# Side-chain swaps in a minibinder against thymidylate synthase

The target is thymidylate synthase, an enzyme that makes a DNA building block, from a Candidatus Aenigmatarchaeota archaeon. Its site consists mostly of loops bearing aromatic, aliphatic and charged side chains. All structures and binding outcomes here are computed, and none has been measured.

Target sequence: MEIISQDALKAWKSVLAYVMQHGKPVHHRQRDSIDCLNLLVTVLQVAKRIEEPITALNSLGRWVYPSLEEIEECVMPTGKTRNYIYTYGPRLFNVDSKNQVDDFLIPLLKNRPETGRAVLLTWDTRHDSQASGREMPGIVAFDFKLREGALNATAFIRSNDMFFGWPANIYQTYVLQKYVAGKLGARLGAISTFSTSAHVYDDTLPHIKKILGKRMKSGDAAG

Starting 65-residue binder: MLPPITIVPLKDLPALLARIRKAMDDADDDLPATLDGVSFGQVSWVEDEKAGKATVKFFPFNPGR

Modelled complex:
């Protein structure tokens, strides 16, 4: 399934409505979810309203959701004013003394703008591919395509909570896209998120309905 | 029950972080961790050496799991 929207807020509302309407129940040990397999979401004007899903979550007044600065600090290696228990930044910029972003991705795109090889991995097979229940990244990889001077980004996400997770996941992808595009002198292209499990948890359904009732127009959820 | 924004003495921060890391390691699959009644997927903290305190924030989502 593919959902294409002009901005992040419309995309988020369309995804939430789609999962609620078409998702199938999954019974976990302590929690139930409604799940859609293999959901592709593309945001065409990525900078437009990119923060608004995060703002909407904060406006509910129920959770301490991360600020834009806190989310940015999780994907970037510098400028941190806070400590975090785990972040994507080290996996991208310093894993086994390798900086995938600055030492591989950016030079590759400068030298071969049309390349199909511009991939960043967050999944570490040495530490993450194990039977013990350890921390595992939800975003497994980022893929970049430079076309017609615009840098397009795709995040591959093994498991995505579309209510809590997608707003932060697309914003982190945008932060990384903006960093790379700035180094290339490129414009921002589209962002896509490919979630092989796109789900919402049953206990968040009342809050999802409130979000959809506030700013959803008839036809915006049509998939 | 811990509040989602918790302030502790700096001397107590290492023990609290150890409990947080254990709760995250013990979490079932992609489900949020739980510690003393707070459910969370991410934690941040700031140390204030002048005040001798740390502010710890528990966020409800798990961006990496």
């Amino acid at each position: 399934m593919e959902i294409i929207s002009q901005d992040a807020l419309k995309a988020w509302k369309s995804v939430l409505a789609y999962v609620m309407q078409h998702g199938k129940p999954v019974h976990h040990r302590q929690r139930d979810s409604i799940d859609c397999l293999n959901l592709l979401v593309t945001v065409l004007q990525v900078a437009k309203r990119i923060e608004e899903p995060i703002t909407a979550l904060n406006s509910l007044g129920r959770w301490v959701y991360p600020s834009l600065e806190e989310i940015e600090e999780c994907v970037m290696p510098t400028g941190k004013t806070r400590n975090y228990i785990y972040t994507y930044g080290p996996r991208l910029f310093n894993v086994d003394s390798k900086n995938q972003v600055d030492d591989f991705l950016i030079p590759l795109l400068k030298n071969r703008p049309e390349t199909g090889r511009a991939v960043l991995l967050t999944w570490d097979t040495r530490h993450d591919s194990q039977a013990s229940g350890r921390e595992m990244p939800g975003i497994v990889a980022f893929d970049f395509k430079l076309r017609e001077g615009a840098l397009n980004a795709t995040a591959f996400i093994r498991s995505n909570d579309m209510f809590f997770g997608w707003p932060a996941n697309i914003y982190q992808t945008y932060v990384l896209q903006k960093y790379v595009a700035g180094k290339l002198g490129a414009r921002l292209g589209a962002i896509s998120t490919f979630s092989t499990s796109a789900h919402v948890y049953d206990d968040t359904l009342p809050h999802i309905k409130k979000i959809l009732g506030k700013r959803m127009k008839s036809g915006d959820a049509a998939g | 029950m811990l509040p989602p924004i918790t302030i502790v003495p700096l001397k107590d921060l290492p023990a609290l972080l150890a409990r947080i890391r254990k709760a995250m390691d013990d979490a079932d699959d992609d489900l949020p961790a739980t510690l003393d009644g707070v459910s969370f997927g991410q934690v941040s903290w700031v140390e204030d050496e002048k005040a001798g305190k740390a502010t710890v924030k528990f966020f409800p989502f798990n961006p990496g799991r």

Each mutant is made from, and compared with, the parent sequence, meaning the best binder so far. Swaps are always in the binder.

## The binder's strands and tail

Q: Suppose someone swaps in V8I. Is that a predicted upgrade for binding?

A: No, more of a wash. Neither valine nor the larger isoleucine makes steady target contact from this spot in the first strand, which probably explains the tolerance. The parent sequence stands.

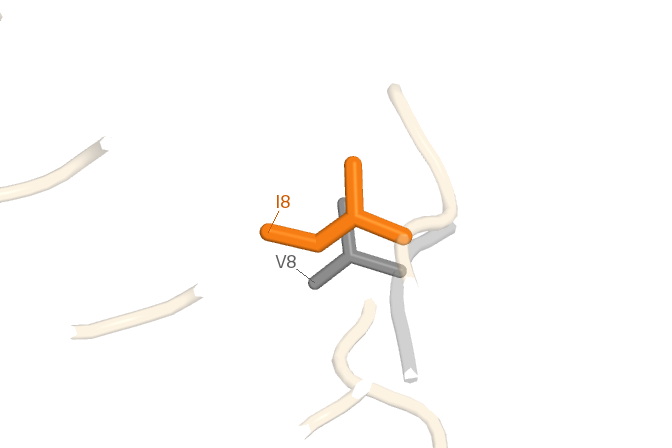
V8I, with the old side chain gray and the new one orange; target residues, blue in close-ups, are too distant to appear here. These views use one predicted model apiece and draw its polar contacts as dashes; the discussion ignores those that don't recur across predictions.

Q: Is the mutant with Q42Y and F59R expected to outperform the parent sequence?

A: No, it underperforms and is dropped. In the third strand, Gln42 rests against target Tyr84 and hydrogen-bonds to the backbone of target Ile85 and Tyr86, whereas Tyr42 only grazes that loop. In the fourth strand, Arg59 forms a salt bridge with target Glu70 but loses Phe59's contact with target Tyr65. The lost contacts may outweigh the new charge pair, though neither swap is isolated.

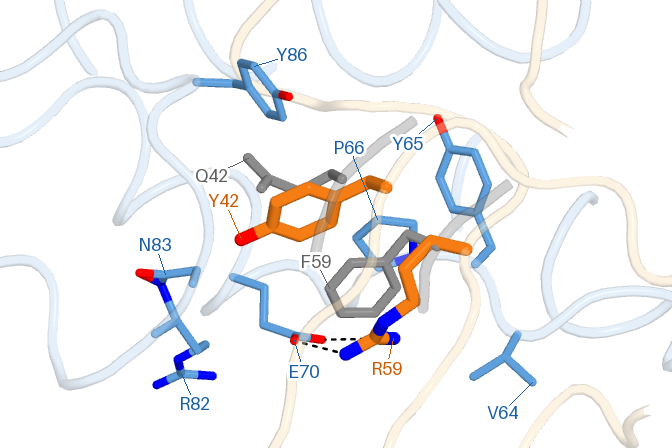
F59R and Q42Y, with target Val64, Tyr65, Pro66, Glu70 and Tyr86.

Q: Could you say whether Q42F, F61Y and P63H together are favorable for predicted binding?

A: They are neutral, and none is kept. Phe42 replaces glutamine's hydrogen bonds with packing against target Cys74 and Tyr84 through Tyr86. In the tail loop, Tyr61 retains target Phe164 but trades target Tyr65, Pro66 and Ala168 for Asp161 and Gly165. His63 meets target Pro66 and Ile71, and its backbone hydrogen bond moves from target Tyr88 to Gln172. Gains and losses plausibly cancel.

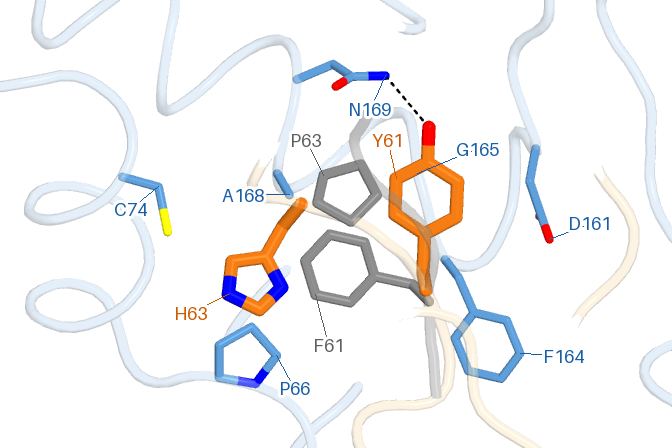
F61Y and P63H, with target Pro66, Asp161, Phe164 and Gly165.

Q: Suppose S44P and E47V go into the third strand. Does modelled binding get an upgrade?

A: No, it stays about level, and the parent sequence remains. Pro44 sits against target Tyr84 as serine does, while Val47 gives up glutamate's faint contact with target Asn83. Binder Val43 loses its backbone hydrogen bond with target Ile85, perhaps because proline constrains the strand, at no evident net cost.

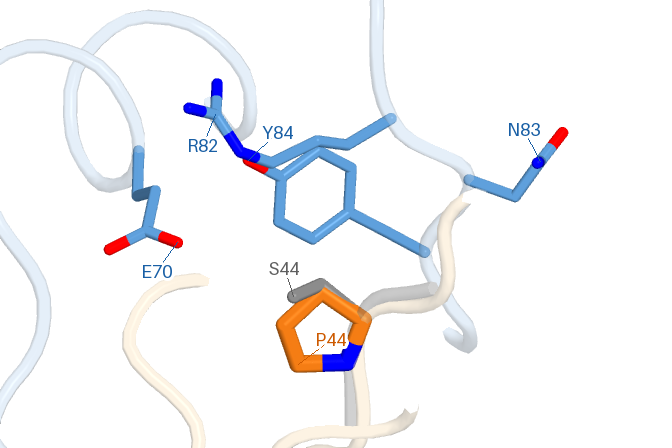
S44P, with target Glu70, Arg82, Asn83 and Tyr84.

## The binder's loops and helix

Q: Is a mutant combining D28S, F59L and G64D predicted to outperform the parent sequence?

A: No, it underperforms, so the combination is discarded. Ser28 lacks the charge behind Asp28's salt bridge to target Arg29, and binder Asp30 also loses its bridge to target Arg158. Leu59 keeps only target Pro66. Asp64 exchanges glycine's hydrogen bond to target Tyr86 for bonds with target Tyr88, Gly138 and Gln172. The broken charge pairs could explain the decline, but no single swap can be blamed.

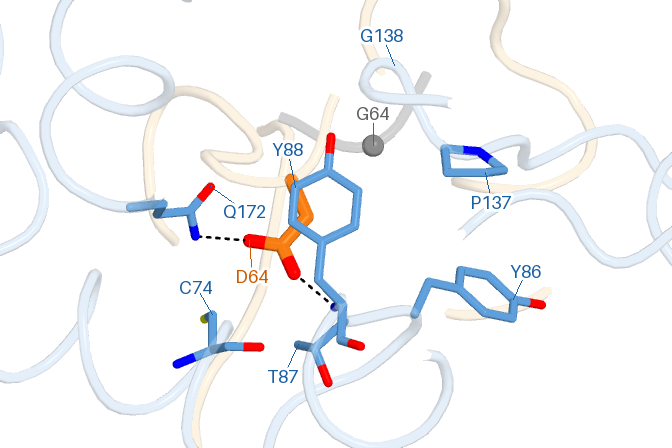
G64D, with target Tyr86, Thr87, Tyr88, Gly138 and Gln172.

Q: Is R65L, at the tail's tip, a favorable change for computed binding?

A: It is neither favorable nor harmful, so Arg65 stays. Leucine still lies against target Tyr86 and Glu135, and packing against target Met136 replaces a backbone hydrogen bond to that residue. Arginine's charge therefore seems dispensable here.

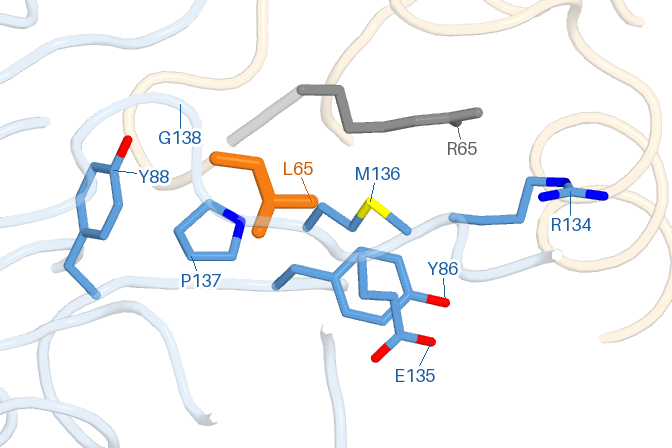
R65L, with the old binder overlaid on the new pose near target Tyr86, Glu135 and Met136.

Q: Suppose the helix receives I20F. Is that an expected upgrade for binding?

A: No, a wash, and it is not retained. Ile20 nestles against target Ile85, while the bulkier phenylalanine only brushes it. This suggests that the contact contributes little.

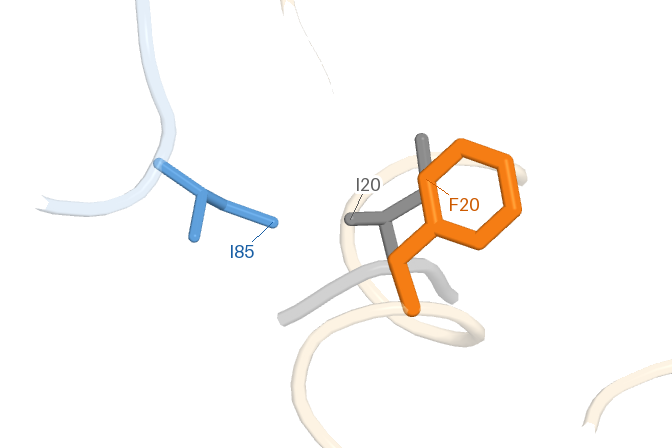
I20F, with target Ile85.

Q: Does the mutant with L31A and V43I outperform the parent sequence in predicted binding?

A: No, it is on par, and neither swap carries forward. Shortening Leu31 to alanine removes most of this loop residue's packing against target Arg31 and Tyr201. Ile43 still touches target Ile85, though without valine's backbone hydrogen bond. The contacts do not explain why these losses are tolerated.

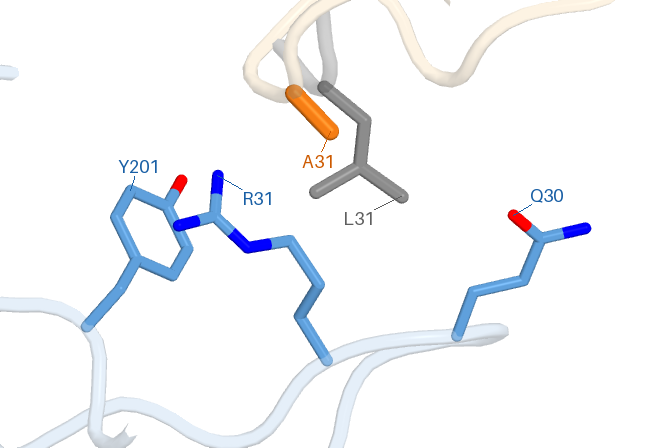
L31A, with target Gln30, Arg31 and Tyr201.

## Around target Tyr84, Ile85 and Tyr86

Q: Could you say whether Q42Y, S44G and F59Y are favorable for modelled binding?

A: Together they are unfavorable and are set aside. Tyr42 keeps contact with target Tyr84 but loses glutamine's hydrogen bonds, and Gly44 scarcely reaches that ring, where serine packs. Tyr59 hydrogen-bonds to target Glu70 while losing target Val64 and Tyr65. Both mutants containing Tyr42 fare worse, which casts suspicion on it, but both also alter binder position 59.

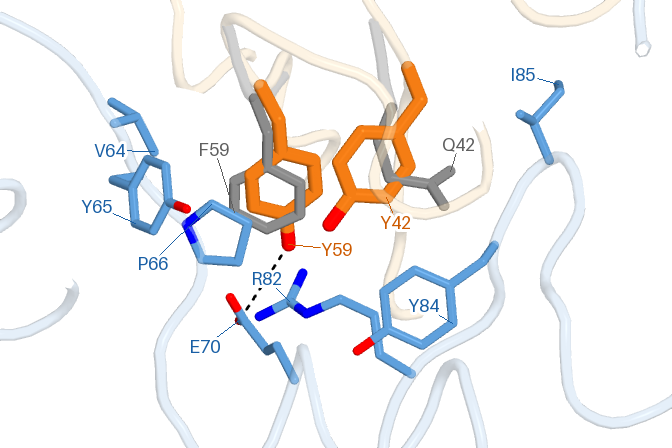
F59Y and Q42Y, with target Val64, Tyr65, Pro66, Glu70 and Tyr84.

Q: Suppose someone swaps in M24E. Is an upgrade in binding predicted?

A: No, the result is much the same, so Met24 remains. Methionine reaches from the helix to target Ile85 and Tyr86. Glutamate keeps the former contact and adds a hydrogen bond from its backbone to target Arg134. Its methylene groups may replace enough of methionine's nonpolar surface.

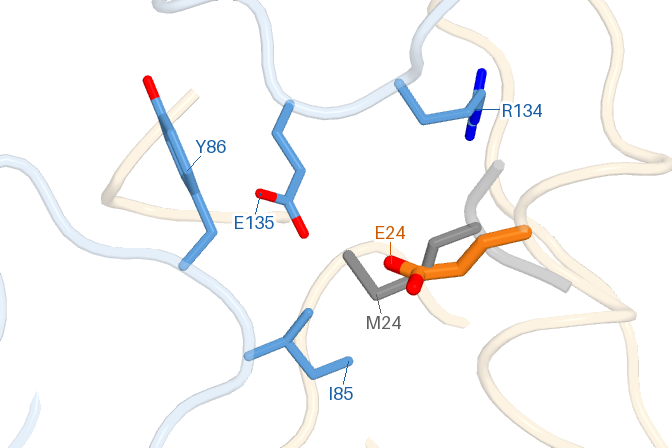
M24E, with target Ile85, Tyr86, Arg134 and Glu135.

Q: Is the mutant with I7T and Q42D expected to outperform the parent sequence?

A: Yes, it does, and it becomes the parent sequence. Binder position 7 has no steady target contact either way. The short, acidic Asp42 only skims target Ile85 and Tyr86, without glutamine's hydrogen bonds. Elsewhere, binder Ser44 gains a hydrogen bond to target Glu70, and binder Arg65 gains one to the backbone of target Arg134. The benefit may be indirect, and neither swap can claim it alone.

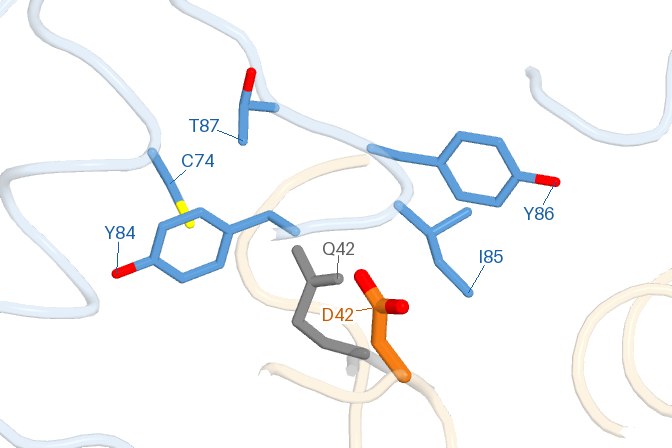
Q42D, with target Tyr84, Ile85 and Tyr86.

## The target's aromatic and basic patches

Q: Are L31D, P60V and N62P favorable for computed binding?

A: Yes, favorable, and all three loop swaps join the parent sequence. Asp31 trades leucine's packing on target His28, Arg31 and Tyr201 for contact with target Gln30 and a salt bridge to target Arg31. Val60 keeps target Trp63 and Phe164 and adds a backbone hydrogen bond with target Val64, plausibly because valine has the amide hydrogen that proline lacks. Pro62 loses asparagine's glancing contact with target Tyr86. The new polar links may explain the joint gain.

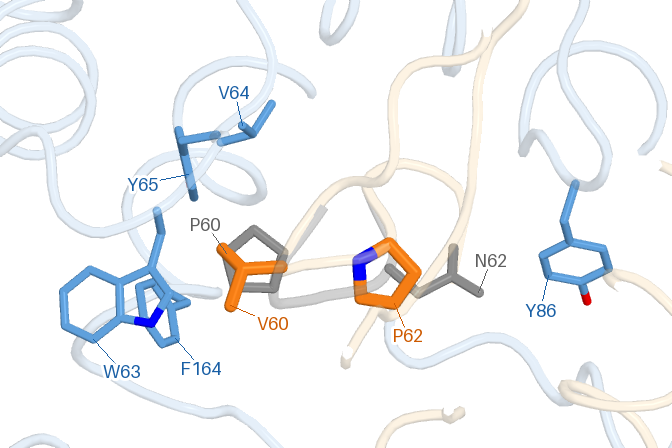
P60V and N62P, with target Trp63, Val64, Tyr86 and Phe164.

Q: Suppose F58Y, F61Y and R65Y go in together. Is that an upgrade for predicted binding?

A: No, a large downgrade, and all are dropped. Tyr58, like phenylalanine, hardly meets target Val64. Tyr61 loses target Ala168, while Tyr65 keeps target Tyr86 and shifts from target Glu135 to Met136 and Pro137. Binder Ser44 loses its hydrogen bond to target Glu70. Burying new hydroxyl groups might be costly, but Tyr61 is tolerated in an earlier combination, and the contacts do not clearly explain so steep a fall.

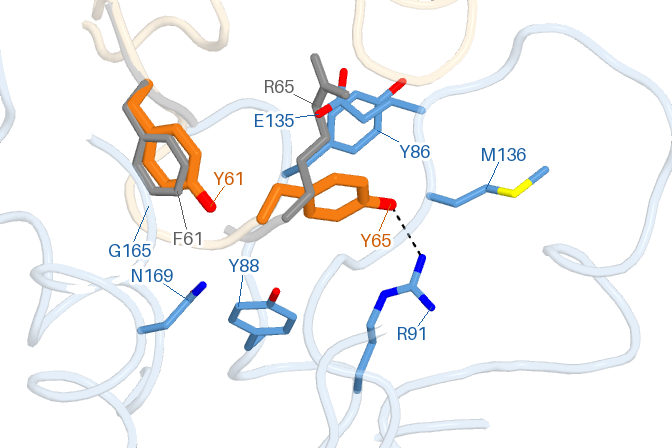
R65Y and F61Y, with target Tyr86, Glu135, Met136 and Gly165.

Q: Does the mutant with I5L and W45T outperform the parent sequence in modelled binding?

A: No, it underperforms by a wide margin and is discarded. In the first strand, Leu5 loses isoleucine's contact with target Val64. In the third, Trp45 spreads across target Asn83, Tyr84 and Ile85, whereas little Thr45 retains only backbone pairing with target Asn83. Binder Ser44 again lets go of target Glu70. Losing the broad indole ring is a likely cause, although I5L may contribute.

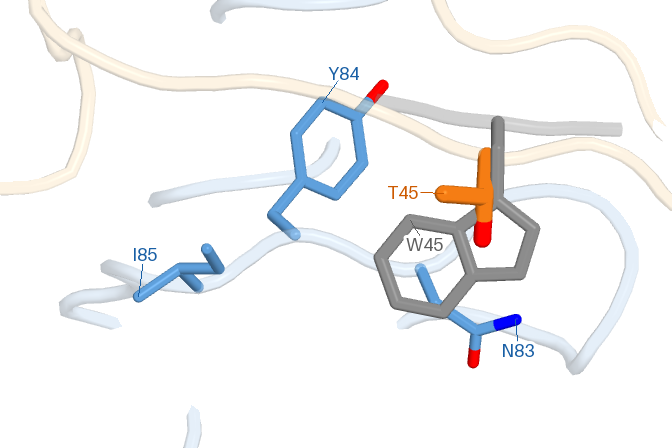
W45T, with target Asn83, Tyr84 and Ile85.

Q: Could you say whether F59L alone is favorable for predicted binding?

A: Yes, favorable, and it is kept. Phe59 touches target Tyr65, Pro66 and Glu70, and leucine only the proline. However, binder Val60 now reaches target Tyr65, and binder Arg65 pairs its backbone with that of target Gly138. A smaller nonpolar side chain may let the tail settle. The earlier decline with Leu59 presumably reflects its companion swaps or the different parent sequence.

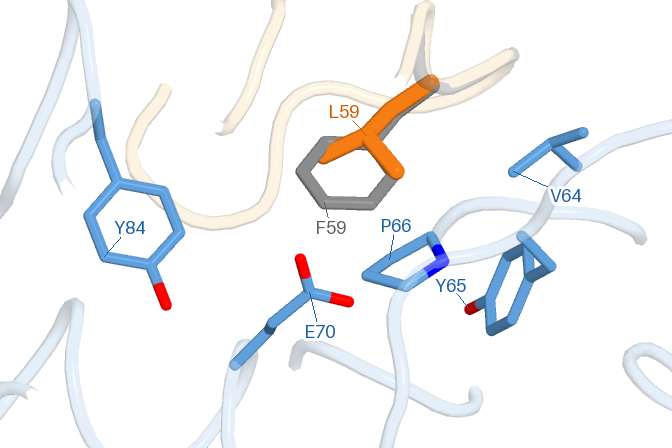
F59L, with target Val64, Tyr65, Pro66 and Glu70.

## The whole interface

The best design carries I7T, L31D, Q42D, F59L, P60V and N62P, and is predicted to bind far better than the starting binder.

Its sequence: MLPPITTVPLKDLPALLARIRKAMDDADDDDPATLDGVSFGDVSWVEDEKAGKATVKFLVFPPGR

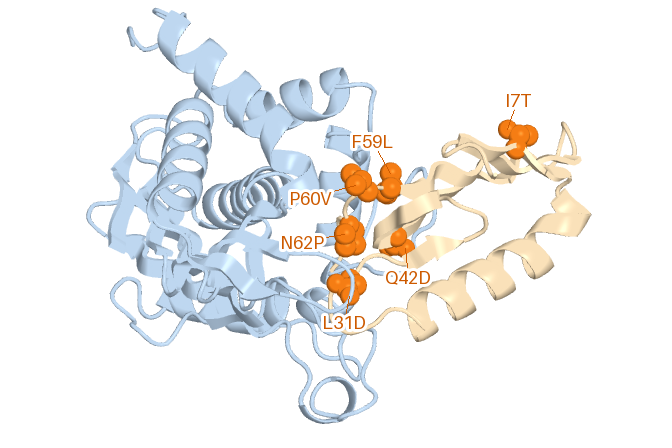
The final complex, with the target pale blue, the binder pale orange and the changed side chains as orange spheres.

The predictions favor acidic side chains at binder positions 28, 30 and 31, facing target Arg29, Arg158 and Arg31 respectively. Along target Asn83 through Tyr86, they favor the binder's broad Trp45 and short Asp42, which hydrogen-bonds to the target backbone in the final model. Binder Ser44 and Lys57 supply polar partners for target Glu70.

Around target Trp63 through Pro66 and Phe164, the favored binder residues are nonpolar: Ile5, Leu59, Phe61 and Val60, with its backbone free to pair. Of the retained swaps, only F59L shows a benefit in isolation. Binder positions 8, 20, 24 and 65 tolerate the single swaps tried.

On the evidence of combined swaps, the predictions argue against shrinking binder Trp45, removing the charge of Asp28, placing tyrosine at position 42, or filling positions 58, 61 and 65 with tyrosines together.